# Tuning a minibinder for a PTS EIIB protein, side chain by side chain

The target is a PTS EIIB type-4 domain-containing protein from the Terrabacteria group, possibly just one domain of it: MNVVATRVDERLIHGQVMASWSKRLQLTRIVVVDDQIAKDDFMRTVLSMSAPAGMQIDILSVKDAATMVKLDTDSANTMLLFKRISAALELARELRGGSYEMAELNLGNLGSVPGRVQVTKNIFLSEEERKQIRELQGLGVNVFLQMLYTDPKVPVDDVL

The starting binder has 63 residues: MRKFTKKEKKLIEFLKEKTKKKLKEYGLEDWLSDETIERFAKKGVAIGLKNPVFKELIKEFEQ

Predicted structure:
């Protein structure tokens, strides 16, 4: 699999943000990695059939995404997209020691919910999510914040 | 330009409502415009029994 980006965004495929990254990276494929959505056949169908022209959207469990990343030889420019930091951490662990290891993770929109504290304008984090980010860093993942490709890349350590 | 029967138009509205409800359950209610949801629902009715997901939804609607 040709993984050109890894991103966490609670809103998944949202308007201007996705248009920006899709254009910059010449994306033709998005793999949404979420165990809950992957088990919901209707929701998988909604997400996949609503893809823009020229874009393929697949929805996989963490386990199936790990298998596909290892075995798929397609050269399509692919984004791995997570709704939750925990899913990104789980996949990063599954990929350790293989031919592809997660090198980066871009934190996108993570909204205000009970138990989270604001870190930036668009990112709120809980203590558990801060721990998950530190675990990702321990696996060698460069965690950074960049909402649009035109924004500066901000290392997560600058705002933690 | 496929014409839909009266029953199919009702099924289209059923699928639109179910789609909006599902998007809301996942916190994704802003992801698809009403126009995109309608286009999805029309595709679903046109594919119909060929897709297992739409086959089950058609069965649910007819009860």
């Amino acid at each position: 699999m040709n993984v050109v980006a890894t991103r966490v965004d609670e809103r998944l495929i949202h308007g201007q943000v996705m248009a920006s990254w899709s254009k910059r990276l010449q994306l033709t494929r998005i793999v949404v990695v979420d165990d809950q959505i992957a088990k919901d056949d209707f929701m998988r169908t909604v997400l996949s059939m609503s893809a823009p022209a020229g874009m393929q959207i697949d929805i996989l469990s963490v386990k199936d995404a790990a298998t596909m990343v290892k075995l798929d030889t397609d050269s399509a420019n692919t984004m791995l997209l997570f709704k939750r930091i925990s899913a990104a951490l789980e996949l990063a662990r599954e990929l350790r020691g293989g031919s592809y290891e997660m090198a980066e993770l871009n934190l996108g929109n993570l909204g205000s919910v009970p138990g989270r504290v604001q870190v930036t304008k668009n990112i709120f984090l809980s203590e558990e999510e801060r721990k998950q980010i530190r675990e990702l860093q321990g696996l060698g993942v460069n965690v950074f914040l960049q909402m649009l490709y035109t924004d500066p890349k901000v290392p997560v350590d600058d705002v933690l | 330009m496929r014409k839909f029967t009266k029953k199919e138009k009702k099924l289209i509205e059923f699928l639109k409502e179910k789609t909006k409800k599902k998007l809301k359950e996942y916190g994704l209610e802003d992801w698809l415009s009403d126009e995109t949801i309608e286009r999805f629902a029309k595709k679903g009715v046109a594919i119909g029994l060929k897709n297992p997901v739409f086959k089950e939804l058609i069965k649910e609607f007819e009860q």

The site centres on a helical stretch of the target that displays the nonpolar Phe42, Met43, Val46 and Met49. Nearby target loops add the acidic Asp40, the basic Arg11 and Lys83, and the nonpolar Leu12. The binder meets this surface with three helices and a loop.

All structures and outcomes here are computed rather than measured, so real binding may differ. Each step mutates the best design so far, the incumbent, and its mutations are carried forward only if the result is better.

## 1. What does Leu49Lys do?

Leu49Lys is predicted to be helpful, and it joins the incumbent. Neither side chain at this binder loop position keeps a steady hold on the target, so contacts do not explain the gain. Lysine may simply suit a spot open to water.

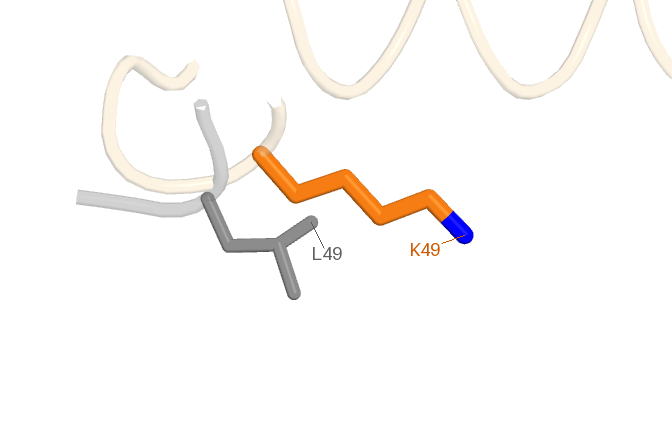
Leu49Lys, with the old side chain gray and the new one orange; target residues, blue in close-ups, are too distant to appear here. In every panel, a dashed line is a polar contact in that particular model; a bond that most other predictions lack is treated as absent in the text.

## 2. How do Lys22Phe and Trp31Tyr fare together?

The pair is predicted to be very harmful and is dropped. In the binder's first helix, Phe22 still lies against target Phe42 and Met43 but cannot make lysine's salt bridge to Asp40. In the binder's loop, Tyr31 keeps touching target Ile13 and Leu47 and adds Leu12, but loses a hydrogen bond to the Ile13 backbone. Either lost polar bond could matter.

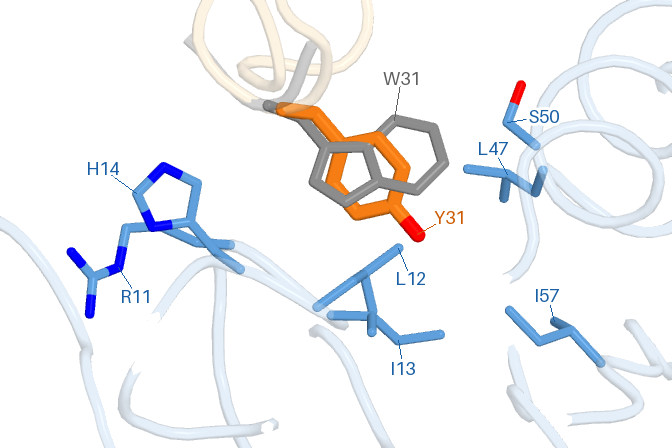
Trp31Tyr among target residues including Leu12, Ile13 and Leu47.

## 3. What comes of Val53Ile?

The prediction is that Val53Ile is harmful, so valine stays. Both side chains, in the binder's third helix, meet target Asp41 and Phe42. The extra carbon finds no new partner, and binder Lys18 loses touch with target Phe42, perhaps because the added bulk shifts the fit.

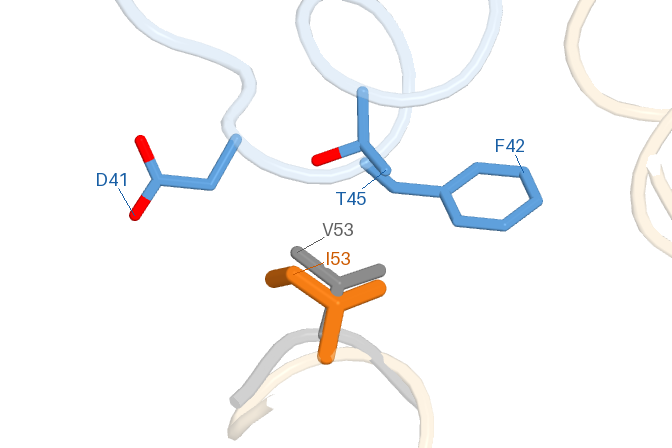
Val53Ile beside target Asp41, Phe42 and Thr45.

## 4. What about Lys22Arg with Asp30Lys?

This combination is predicted to be harmful and is set aside. Binder Arg22 preserves the salt bridge to target Asp40. In the loop, binder Lys30 gains a backbone hydrogen bond with target Leu12 but puts a positive charge near Arg11. Repulsion is plausible, though this step cannot separate the two mutations.

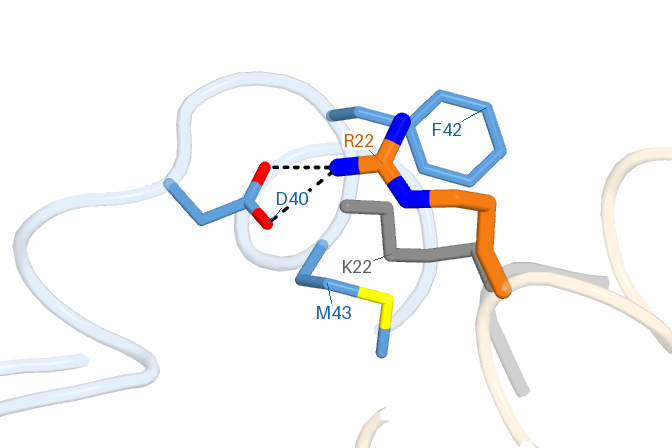
Lys22Arg with target Asp40, Phe42 and Met43.

## 5. What happens with Thr19Phe and Lys43Leu?

Together they are expected to be harmful, and the incumbent stands. Phe19, in the binder's first helix, extends its reach from target Val46 to Phe42 and Met49, while Leu43 in the second helix stays against target Met49. However, binder Leu23, Leu28 and Phe40 each lose a packing partner, which suggests that the new contacts displace existing ones.

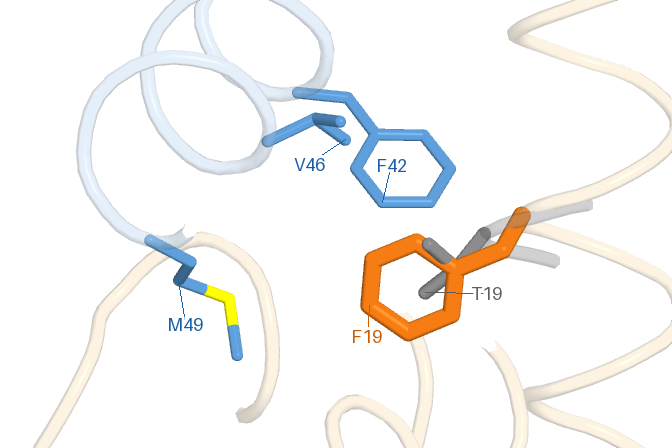
Thr19Phe near target Phe42, Val46 and Met49.

## 6. What does Lys22Arg do alone?

On its own, Lys22Arg is predicted to be harmful, and lysine remains. The bridge to target Asp40 and the packing against Phe42 and Met43 survive, yet binder Lys18 and Phe40 both come away from target Phe42. Positive charge alone seems insufficient, and arginine's broader tip may disturb its neighbours. This mutation could also account for step 4.

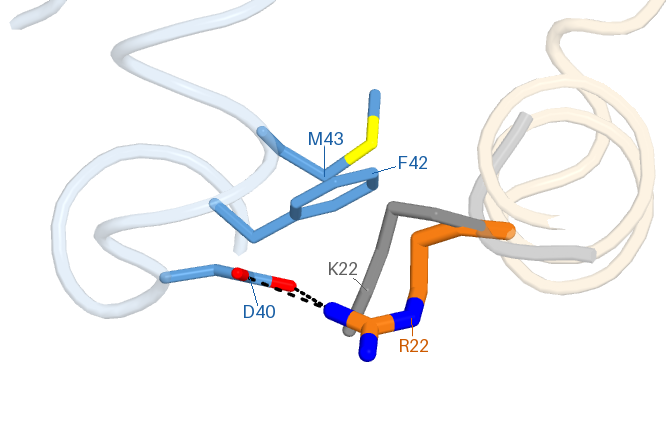
Lys22Arg next to target Asp40, Phe42 and Met43.

## 7. How does Ile47Val play out?

Ile47Val comes out as harmful in the prediction and is discarded. Either residue in the binder's second helix only grazes target Met49, so direct contact explains little. Farther off, binder Leu28 lets go of target Arg11 and Leu12, hinting at a shift in the loop.

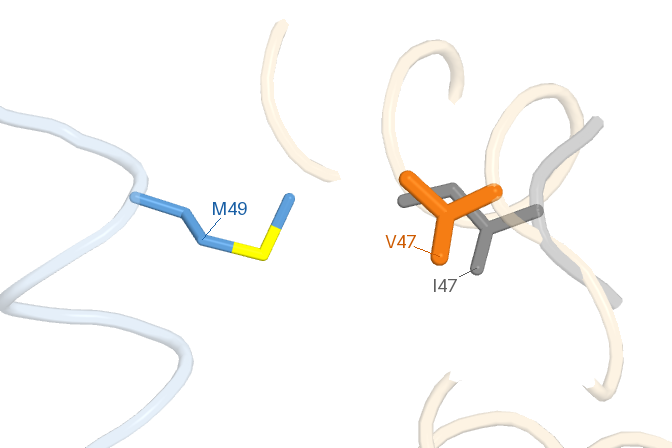
Ile47Val beside target Met49.

## 8. What is the effect of Phe40Tyr?

The predicted effect is harmful, so phenylalanine is retained. From the binder's second helix, both rings rest on target Phe42, Thr45, Val46 and Met49. The unchanged contacts offer no explanation, though placing a hydroxyl in such a nonpolar patch may carry a cost.

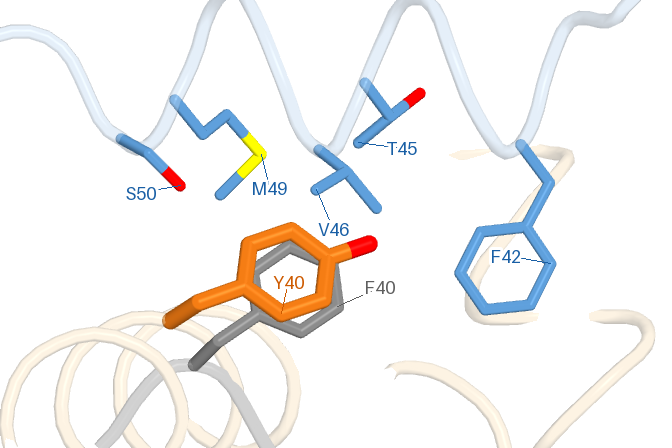
Phe40Tyr with target Phe42, Thr45, Val46, Met49 and Ser50.

## 9. Where does Leu28Pro lead?

Leu28Pro is predicted to be harmful and goes no further. Leucine in the binder's loop nestles against target Arg11, Leu12 and Lys83, whereas proline merely brushes Val113. Binder Trp31 also trades target Ile13 for Met43. Proline's short reach and constrained backbone probably reshape the loop's fit.

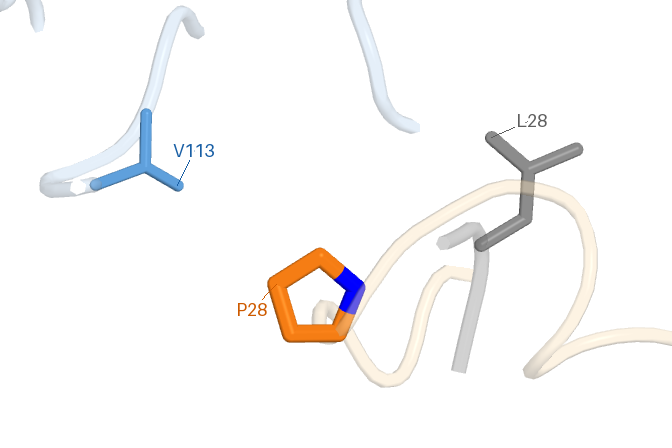
Leu28Pro near target Val113, with the old binder laid onto the new pose.

## 10. How does Lys22Tyr compare?

Lys22Tyr is expected to be severely harmful and is rejected. Like phenylalanine in step 2, tyrosine keeps the packing on target Phe42 and Met43 but forfeits the salt bridge to Asp40. Binder Tyr26 also loses its backbone hydrogen bond to target Lys83. Since arginine keeps the bridge and costs less, the charge pair appears important.

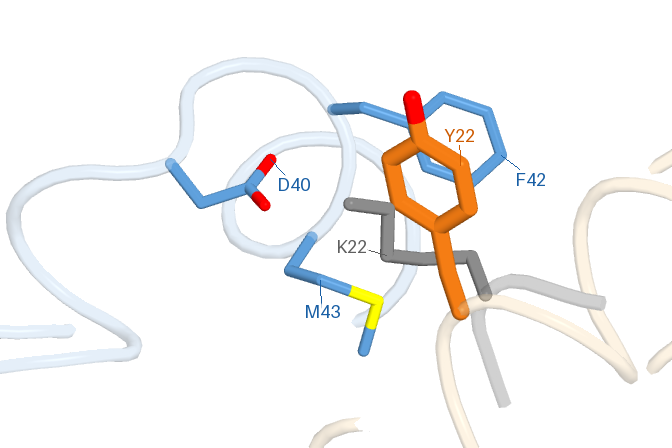
Lys22Tyr facing target Asp40, Phe42 and Met43.

## 11. What follows from Tyr26Glu and Phe54Tyr?

The two are predicted to be very harmful together, and neither is kept. In the incumbent, first-helix Tyr26 covers target Ile37, Asp40 and Met43, and third-helix Phe54 covers target Thr45 and Met49. The mutant cannot be placed reliably on the target, so its contacts are unknown. A glutamate might repel target Asp40, but the blame cannot be divided.

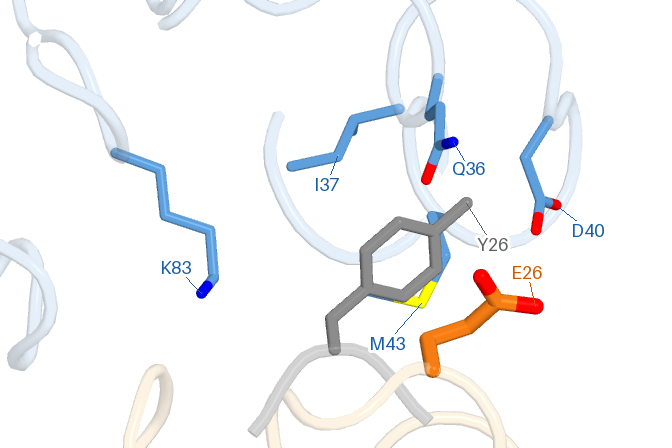
Tyr26Glu with target Gln36, Ile37, Asp40, Met43 and Lys83.

## 12. What does Tyr26Val change?

Tyr26Val is strongly harmful by prediction, leaving the incumbent in place. Valine only skims target Lys83. Gone are tyrosine's packing on target Ile37, Asp40 and Met43, its hydrogen bond to Asp40 and the backbone hydrogen bond to Lys83. The position seems to need a long ring with a polar tip.

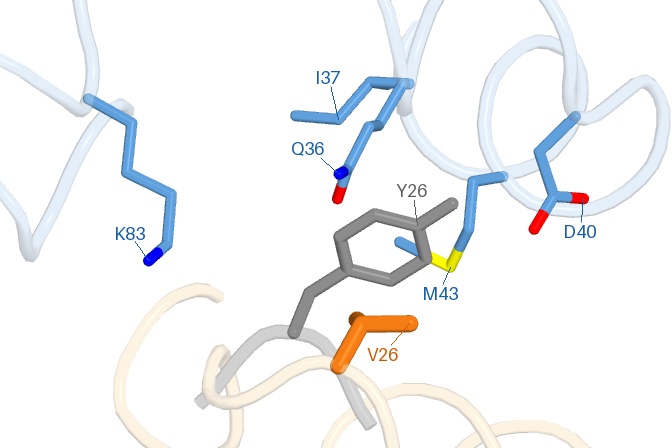
Tyr26Val amid target Gln36, Ile37, Asp40, Met43 and Lys83.

## 13. How do Lys18Tyr and Ala46Ile fare?

The pair is predicted to be helpful, and both enter the incumbent. Tyr18, in the binder's first helix, meets target Phe42 as lysine did, and binder Thr19 now touches that ring too. Ile46 in the binder's second helix, like alanine, makes no lasting target contact. Aromatic packing or firmer support within the binder could be responsible, but neither mutation is tested alone.

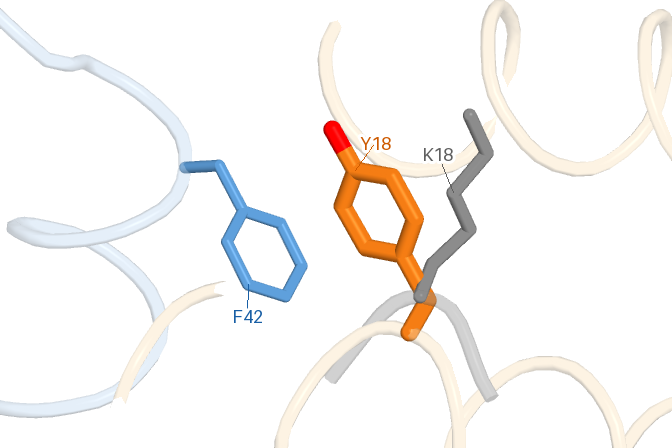
Lys18Tyr beside target Phe42.

## 14. What happens with Ile47Arg?

Ile47Arg is predicted to be harmful, so isoleucine stays. Binder Ile47 now leans on target Met49, a contact that arginine gives up, and binder Lys43 loses a hydrogen bond to that methionine's backbone. Taken with step 7, this suggests that both size and nonpolar character count here.

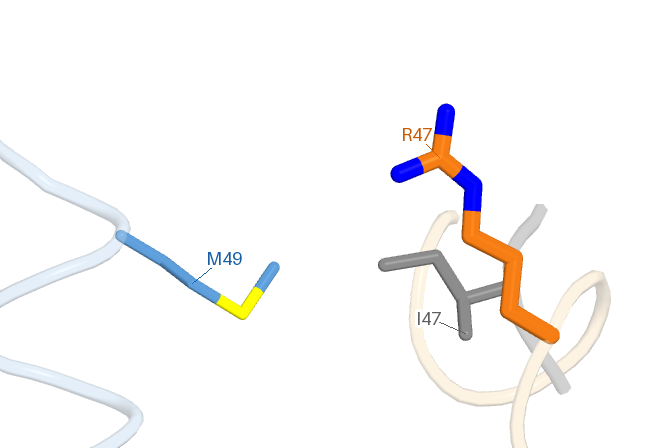
Ile47Arg near target Met49.

## 15. What comes of Trp31Glu?

The prediction is that Trp31Glu is helpful, and the mutant becomes the incumbent. Tryptophan in the binder's loop lies against target Leu12, Ile13 and Leu47. Glutamate leaves these to pack on target Arg11 and form a salt bridge with it. Matching that charge apparently serves this edge of the site better than a large ring does.

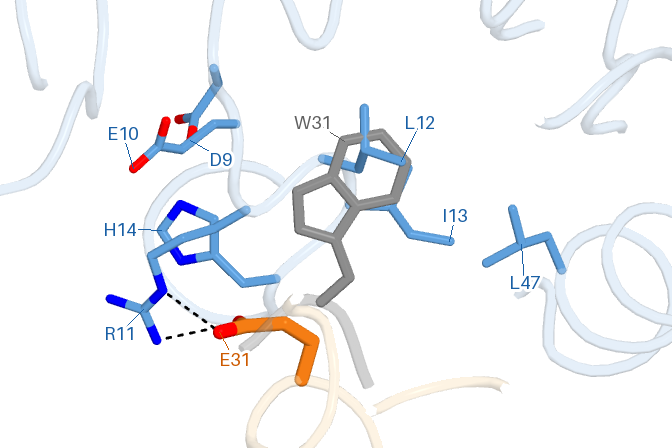
Trp31Glu among target residues including Arg11, Leu12, Ile13 and Leu47.

## 16. What about Leu23Asn with Phe54Ile?

This pairing is predicted to be highly harmful and is dropped. Asn23 in the binder's first helix, like leucine, makes only glancing contact with target Met43. Binder Ile54 loses the ring's hold on target Thr45 and Met49, and binder Glu25 ends up near the like-charged target Asp40. Lost packing or a less stable binder core could each contribute.

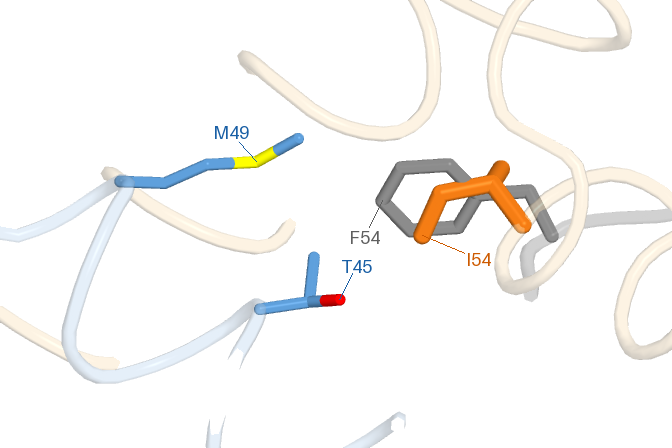
Phe54Ile with target Thr45 and Met49.

## 17. What do Tyr18Lys and Glu31Trp do together?

Restoring these two starting residues is predicted to be harmful, so the incumbent holds. Binder Lys18 still touches target Phe42, but binder Thr19 no longer does. Binder Trp31 meets target Ile13, Val32 and Leu47 and bonds to the Glu10 backbone, while the Arg11 salt bridge disappears. This agrees with steps 13 and 15 without isolating either mutation.

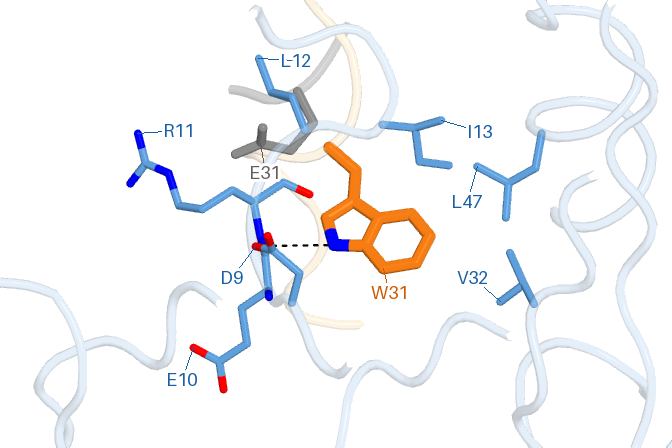
Glu31Trp among target residues including Glu10, Arg11, Ile13, Val32 and Leu47.

## What this target wants

The best design carries Lys18Tyr, Trp31Glu, Ala46Ile and Leu49Lys. It is predicted to be far better than the start, with a confidently modelled interface.

Its sequence is: MRKFTKKEKKLIEFLKEYTKKKLKEYGLEDELSDETIERFAKKGVIIGKKNPVFKELIKEFEQ

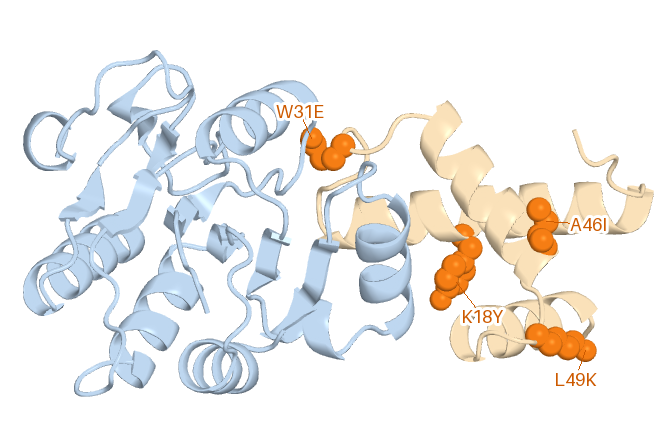
The final complex, with the target pale blue, the binder pale orange and the side chains that differ from the start as orange spheres.

The predictions favor a close, mostly nonpolar cover over target Phe42, Val46 and Met49. Binder Phe40 and Phe54 supply plain aromatic rings, joined by Tyr18, Thr19, Val53 and Leu57, with Ile47 at the margin.

Around that patch, they favor specific polar partners. Target Asp40 is best served by a lysine at binder position 22 and a hydrogen-bonding tyrosine at 26. Target Arg11 suits a glutamate at binder position 31, with a leucine at 28 packed alongside.

On the binder, the predictions argue against aromatics or arginine at 22, a short side chain at 26, proline at 28, a hydroxyl on the ring at 40, valine or arginine at 47, and extra bulk at 53. Even conservative swaps that keep their own contacts can be costly on this surface.